Minibinder mutations against a Streptomyces DUF6292 family protein

Target sequence: MGDVPTPTQRDRAIYHRTGHYMADVAELLLRDGYPVIHAGSCQPEHMNDLEDDGGGYVDLAPEVLTQVNGAHQNAMELHLAWDTSSGWALVTEIPKAKDVTRWMGAGLTPAPEKVAGFFLSGLLDFHSAGSDERPYYRKPGHDLDGLAERLAPFDRKGSFRDRFHHARNAAAERLAIDAMLSEDTVVSIPVRAGELKALQQLAQFVDMSEALRGVAVQLIADLKARASSTSDEGQIEFVRSHSTGVAQAKEIRRIGRGRG

Starting binder: MRLDITKSEAIAIAEIIFLIVDEFGGGSDNPEIRRLQSLFSHIMEEAKKDPDLRRNLIRFIKRNESNRKFNRFLDDVGADDFLRAFQ

Backbone model:
């Protein structure tokens, strides 16, 4: 009873919690190597739809568009948008044209990990991700105390702006270090045939980028060639175990899914 | 046997291991996972000697610490001790 927030306190809570909710998603994307350039919360008077009670954004760097299969060729900006009526959408902005919007359709406040998954689905096939029909989970102006309560899991201490700027700067520093280390020199690593066999057998059942798979294939082939210069048995077992490893990897995959 | 590989190739091996652990679990009760733990340990031991590989491996480990299956894997190879020593 004495804990009911005033309208001003409630509105601040919605704004604040929305900002941290956007930061939760932004940090996941930054962790996965997607450059997020802005993330934050919007006051209701700054929403394009003035009936919305607030919203948020997670803006990707324009170069991420090159990874979006099916994006309009004139698209210049990519972002995730969130509003208090309809939840998350993935948006491509086209100059002097209407934005192309894919609505997630997973309720108002899905877990940040699910939002990151939706983003990745949009990269893989923009027009298959979500829906072009905007969902409506609540009416604007209605039950603002309930809205604030829905956002309570995302309540964090401190500034969501400072939190995001720290995360972005840390990600940029990691990228700069990677670029400096692109001059690729050699190390000497002990490697055993059984280790290469395990890597080869299990890697074939794991989804990975074509670039990483190409590196893996070339590396394993090179190491197998070196191993064959010292043992014919090692090479014969390695090849035959690919077929046996396929069956065993499928069994491991079923067990792993049940555990995780 | 000791093989010369690039630092990028060493990190690529670590990334493949992460993807496998994310899919299948990182527990040492699976002989194939134990072999991957051994391979990861070889990379980690070399990173103790090579600052550029070390920096990249630390960044890789930190990037993936939120994955609970990989944290179990990392615990088994002693990654906490490695991070404490070189972070």

All structures and effects on binding were predicted from computer models of the complex, not measured.

1. The starting binder received L3→V, F24→I and E46→Y. Its strand residue L3 had paired with the backbone of target I189 and touched V191, L223 and R226, while F24 met target F205 and E46 met target S188 and I189. The mutant underperformed the start in silico. It could not be docked reliably, so contacts offered no explanation, and the start remained the current lead.

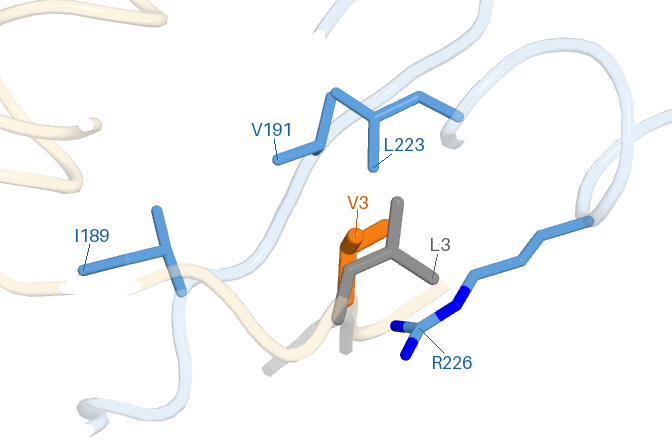
L3→V near target I189, V191, L223 and R226, with the old side chain gray, the new one orange and target residues blue. In every panel, a dashed line is a polar contact in that particular model; the text follows the consensus of the predictions, so the two can differ.

2. E9→D, A12→G and F24→A shortened side chains in helix 1. E9 had rested on target L219, A12 had grazed target L212 and V215, and F24 had met target F205. This set underperformed the current lead in silico. The binder shifted, D9 and G12 only brushed target H242 and V246, and A24 had no stable partner, suggesting too little bulk to seat the helix.

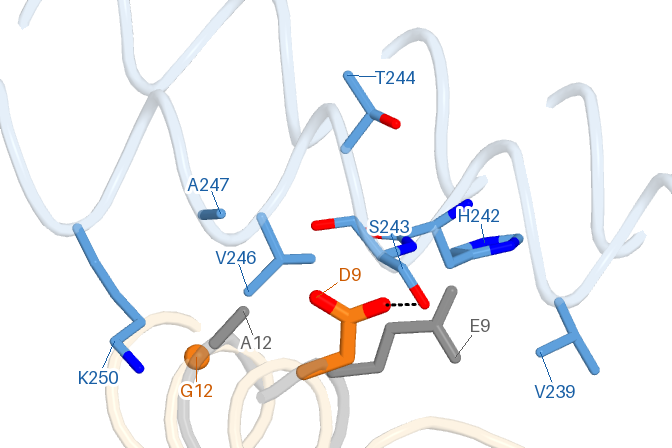
E9→D and A12→G with target H242, S243 and V246.

3. F18→Y, N30→D, R35→E and H42→N came together. F18 and N30 had lacked stable contacts; in helix 2, R35 had touched target G194, E195 and A198, and H42 had touched target P190 and hydrogen-bonded to E195. The mutant outperformed the start in silico and became the current lead. Y18 hydrogen-bonded to target N169 and touched A172, E35 formed a salt bridge with target R192 despite nearby E195, and N42 added a hydrogen bond to the target P190 backbone. D30 stayed unengaged. Any of the new polar links could have helped.

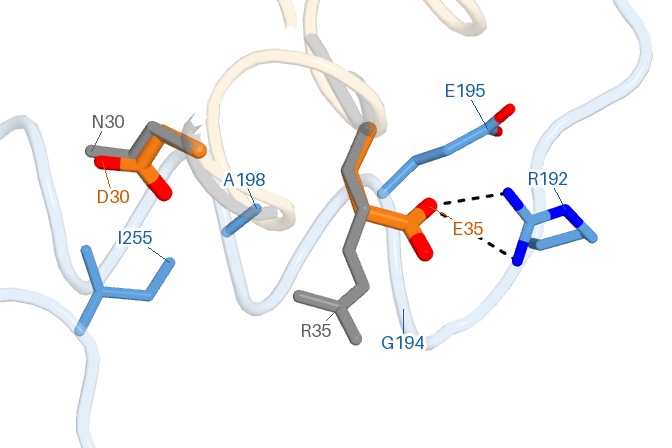
R35→E and N30→D with target R192, G194, E195 and A198.

4. Next came D4→N, L19→T, I20→L and N42→W. On the target, D4 had contacted V186 and R226, L19 had met N169, I20 had covered L202, A203 and V206, and N42 had bridged P190 and E195. In silico, the mutant underperformed the current lead by a wide margin. In a shifted pose, N4 gained hydrogen bonds to target D232 and Q235, and T19 met target M208, but L20 lost target A203 and W42 lost the bond to target E195. The bulky indole may have fitted poorly.

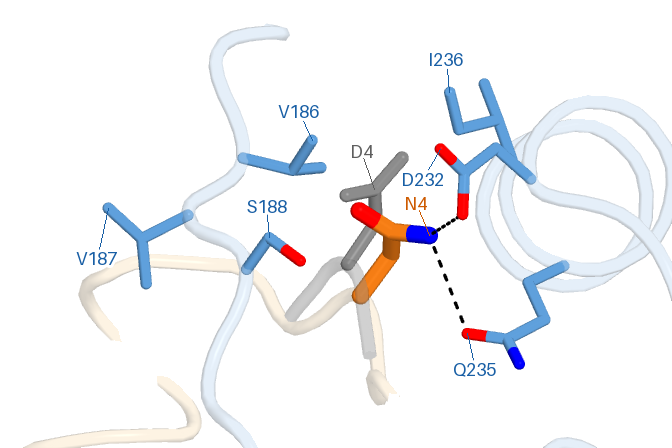
D4→N with target V186, D232, Q235 and I236.

5. This mutant carried I5→L, Y18→K and E32→D. I5 had paired with target V187 and touched I189, Y18 had engaged target N169 and A172, and E32 had lain against target A198 and L202. It underperformed the current lead in silico. The pose moved and L5 kept its contacts, but K18 disengaged and the shorter D32 lost target L202. Those losses were plausible causes.

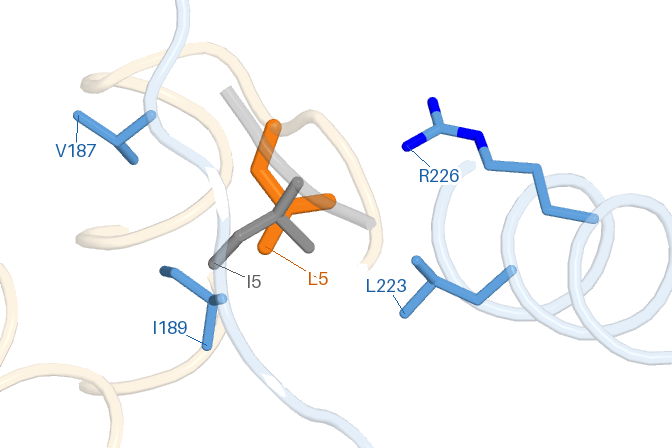
I5→L with target V187, I189, L223 and R226.

6. Y18→V and N42→Q replaced the binder's hydrogen-bonding partners for target N169 and for target P190 and E195, respectively. The pair underperformed the current lead in silico. V18 made no lasting contact, and Q42 touched target P190 without either hydrogen bond. Valine lacks tyrosine's reach and hydroxyl, and glutamine's extra carbon probably misplaced the amide.

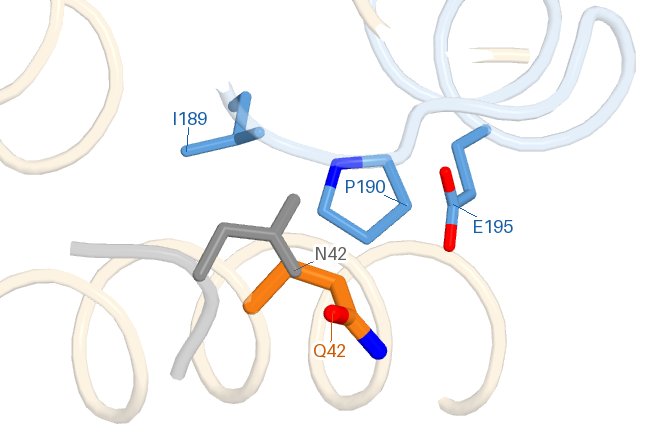
N42→Q with target I189, P190 and E195.

7. D4→E and I5→M altered the binder's strand, where D4 had contacted target V186 and R226, and I5 target V187 and I189. The result outperformed the current lead in silico, and both mutations were kept. With the pose shifted, E4 hydrogen-bonded to target S188 and reached Q235 and I236, though it neared the acidic D232. M5 preserved the backbone pairing and added target L223. Longer, flexible side chains apparently let the strand cover more surface.

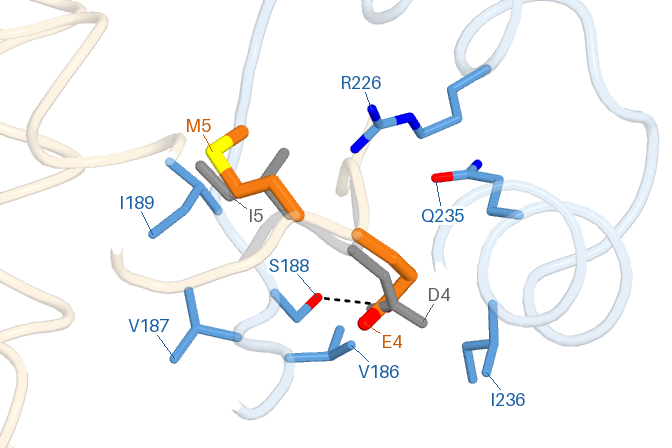
D4→E and I5→M with target V186, S188, I189, Q235 and I236.

8. M5→L, I16→L, L19→A and E35→K followed. On the target, M5 had touched I189 and L223, I16 had met L199, A216 and I252, L19 had reached R259, and E35 had paired with R192. The mutant heavily underperformed the current lead in silico. L5 lost target L223, L16 lost target I252, A19 only skimmed target V206, and K35 gave up the salt bridge. Thinner packing and the charge reversal may both have contributed.

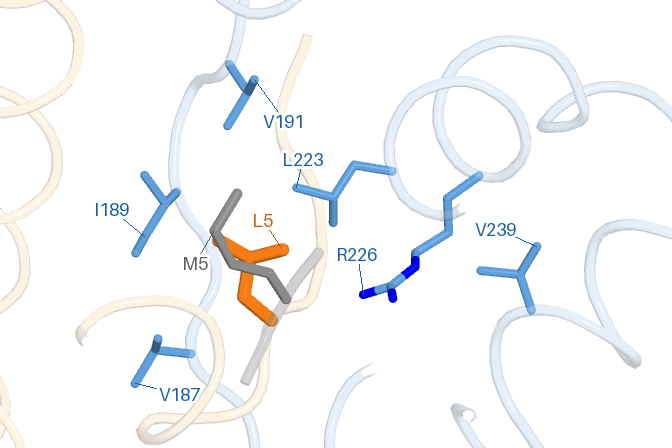
M5→L with target V187, I189, V191 and L223.

9. M5→R was paired with R63→D in helix 3. M5 had sat against target I189 and L223, and binder R63 beside the like-charged target R257. In silico, this pair underperformed the current lead by far. R5 formed a salt bridge with target D222 and touched L219 but left L223, while D63 had no stable partner. The binder moved, and its E4 lost hydrogen bonds to target S188 and R226. A charge in this nonpolar patch may have unsettled the strand.

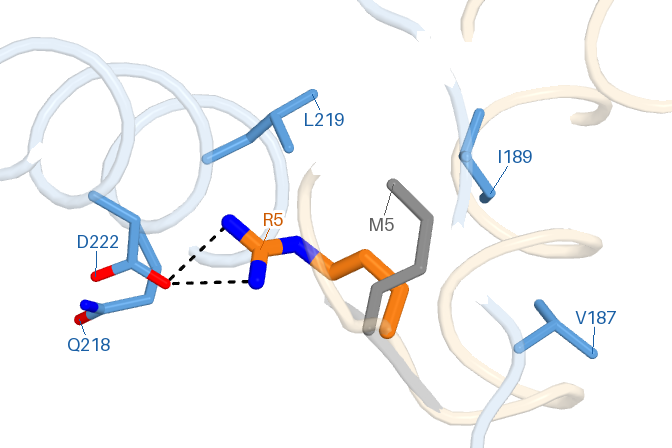
M5→R with target I189, L219 and D222.

10. The mutations were E4→D, E9→T, A12→V and E35→W. E4's target partners had included S188, Q235 and I236, A12 had touched target A249, and E9 and E35 had formed salt bridges with target R226 and R192. The mutant roughly matched the current lead in silico and was not kept. D4 reached less of the target and both salt bridges vanished, but T9 retained target L219, V12 grazed target L181 and L219, and W35 lay across target R192, G194, E195 and A198. New packing may have offset the polar losses.

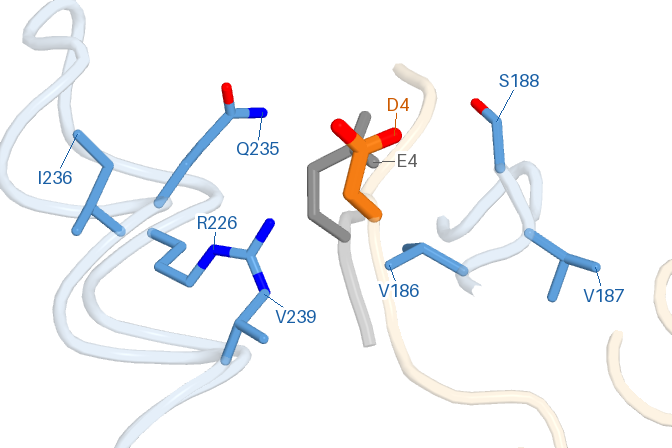
E4→D with target V186, S188, R226 and Q235.

11. E9→F, I17→W, E23→R and D50→I were combined. E9 had engaged target L219 and R226, E23 had touched target V206, and I17 and D50 had lightly brushed target L199 and V187. This mutant greatly underperformed the current lead in silico. Its placement was too uncertain to reveal contacts or a cause.

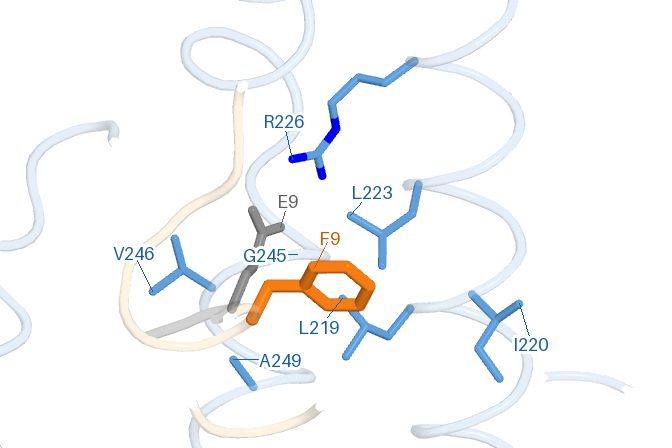
E9→F with target L219, L223 and R226.

12. S8→Y and F24→W enlarged opposite ends of helix 1, where S8 had hydrogen-bonded to target D184 and F24 had met target F205. Together they underperformed the current lead in silico. W24 kept its partner and Y8 reached target L181, V246, A249 and K250, but binder positions 6 to 8 lost their hydrogen bonds to target D184. An aspartate suits the free backbone amides at a helix's start, and the new packing probably could not replace that cap.

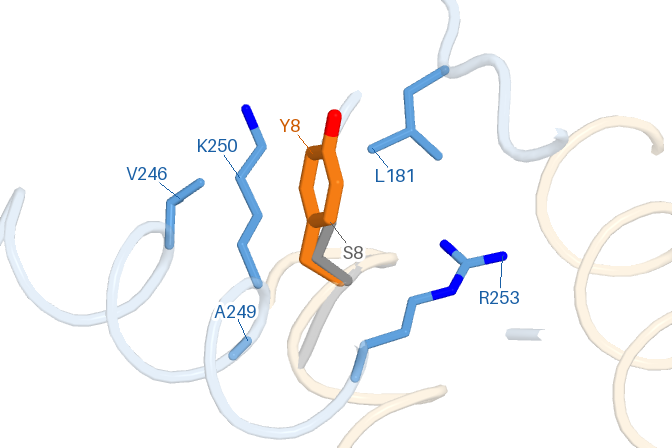
S8→Y with target L181, V246, A249 and K250.

13. N42→V and R63→Q changed the binder residue bridging target P190 and E195 and the one beside target R257. In silico, the mutant underperformed the current lead. V42 touched target P190 without hydrogen bonds, and Q63 disengaged. Losing the amide at position 42 likely outweighed any relief of charge repulsion.

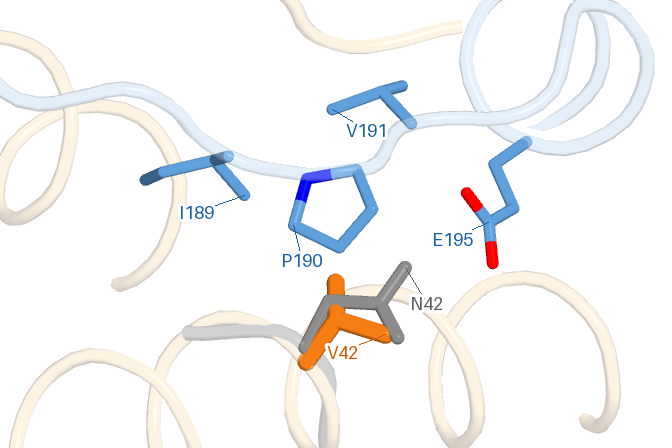
N42→V with target P190, V191 and E195.

14. E9→L accompanied L39→I and E46→N. On the target, E9 had contacted L219 and R226, L39 had met V191 and E195, and E46 had touched I189. The combination underperformed the current lead severely in silico. No dependable binding mode emerged, leaving the cause open, although mutant 11 had also placed a large nonpolar residue at position 9.

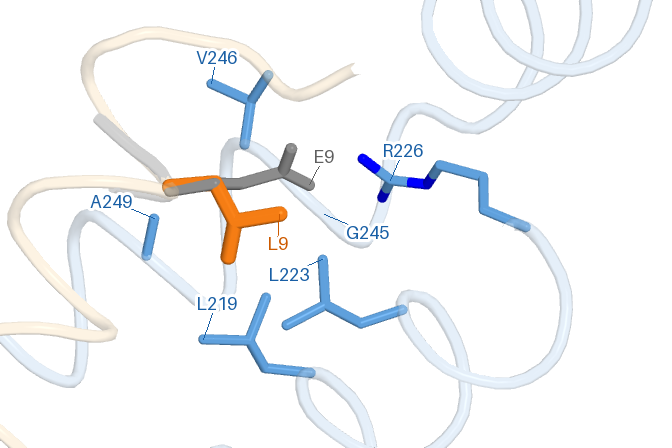
E9→L with target L219, L223 and R226.

15. K7→V, A12→V and E15→L made helix 1 more hydrophobic. K7 had engaged target D184, T185 and V187, while A12 and E15 had touched target A249 and R253. The mutant outperformed the current lead in silico and replaced it. V7 kept the backbone hydrogen bonds, V12 settled against target A176, M180 and L219, and L15 against target A172, E173, A176 and L212. Binder D22 gained a hydrogen bond to target N169. Covering this largely nonpolar surface probably helped, though A12→V had also appeared in the neutral mutant 10 and could not be credited alone.

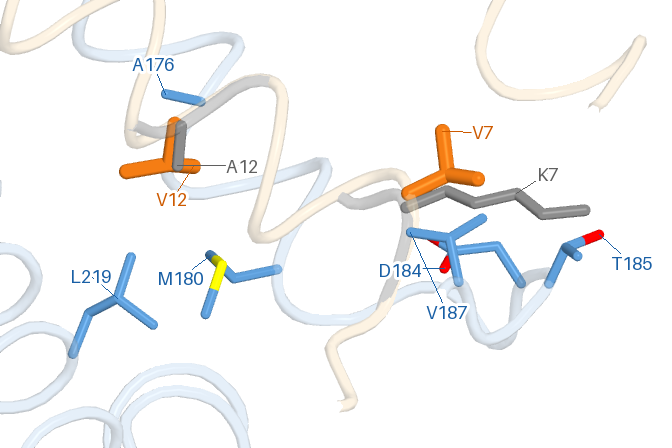
K7→V and A12→V with target A176, M180, D184, T185 and L219.

Mutant 15 was the best design overall, far outperforming the start in silico with a confidently modelled interface. It carried D4→E, I5→M, K7→V, A12→V, E15→L, F18→Y, N30→D, R35→E and H42→N.

Final binder: MRLEMTVSEAIVIALIIYLIVDEFGGGSDDPEIRELQSLFSNIMEEAKKDPDLRRNLIRFIKRNESNRKFNRFLDDVGADDFLRAFQ

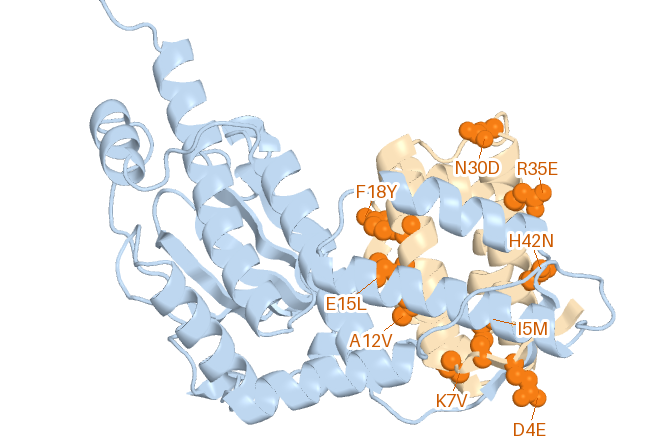
The final complex, with the target pale blue, the binder pale orange and side chains that differ from the start as orange spheres.

The predictions favored a binder whose first five residues paired as a strand with target V187 to V191, with nonpolar L3 and M5 reaching target L223. In helix 1, they favored a small polar S8 at target D184, an acidic E9 near target R226, and hydrogen-bonding Y18 and D22 near target N169. Hydrophobic residues at binder positions 12, 13, 15, 16, 19, 20 and 24 covered the target's helices. In helix 2, they favored a compact amide at position 42 beside the target P190 backbone, although its bond to target E195 was absent from the final model. They also favored glutamate at binder position 35 near target R192, where tryptophan was tolerated in one combination.

The predictions disfavored mutants with leucine or arginine at binder position 5, tyrosine at 8, large nonpolar residues at 9, lysine or valine at 18, smaller side chains at 19 or 24, lysine at 35, or tryptophan, glutamine or valine at 42. Every mutant carried several mutations, so these preferences for single positions remained inferences.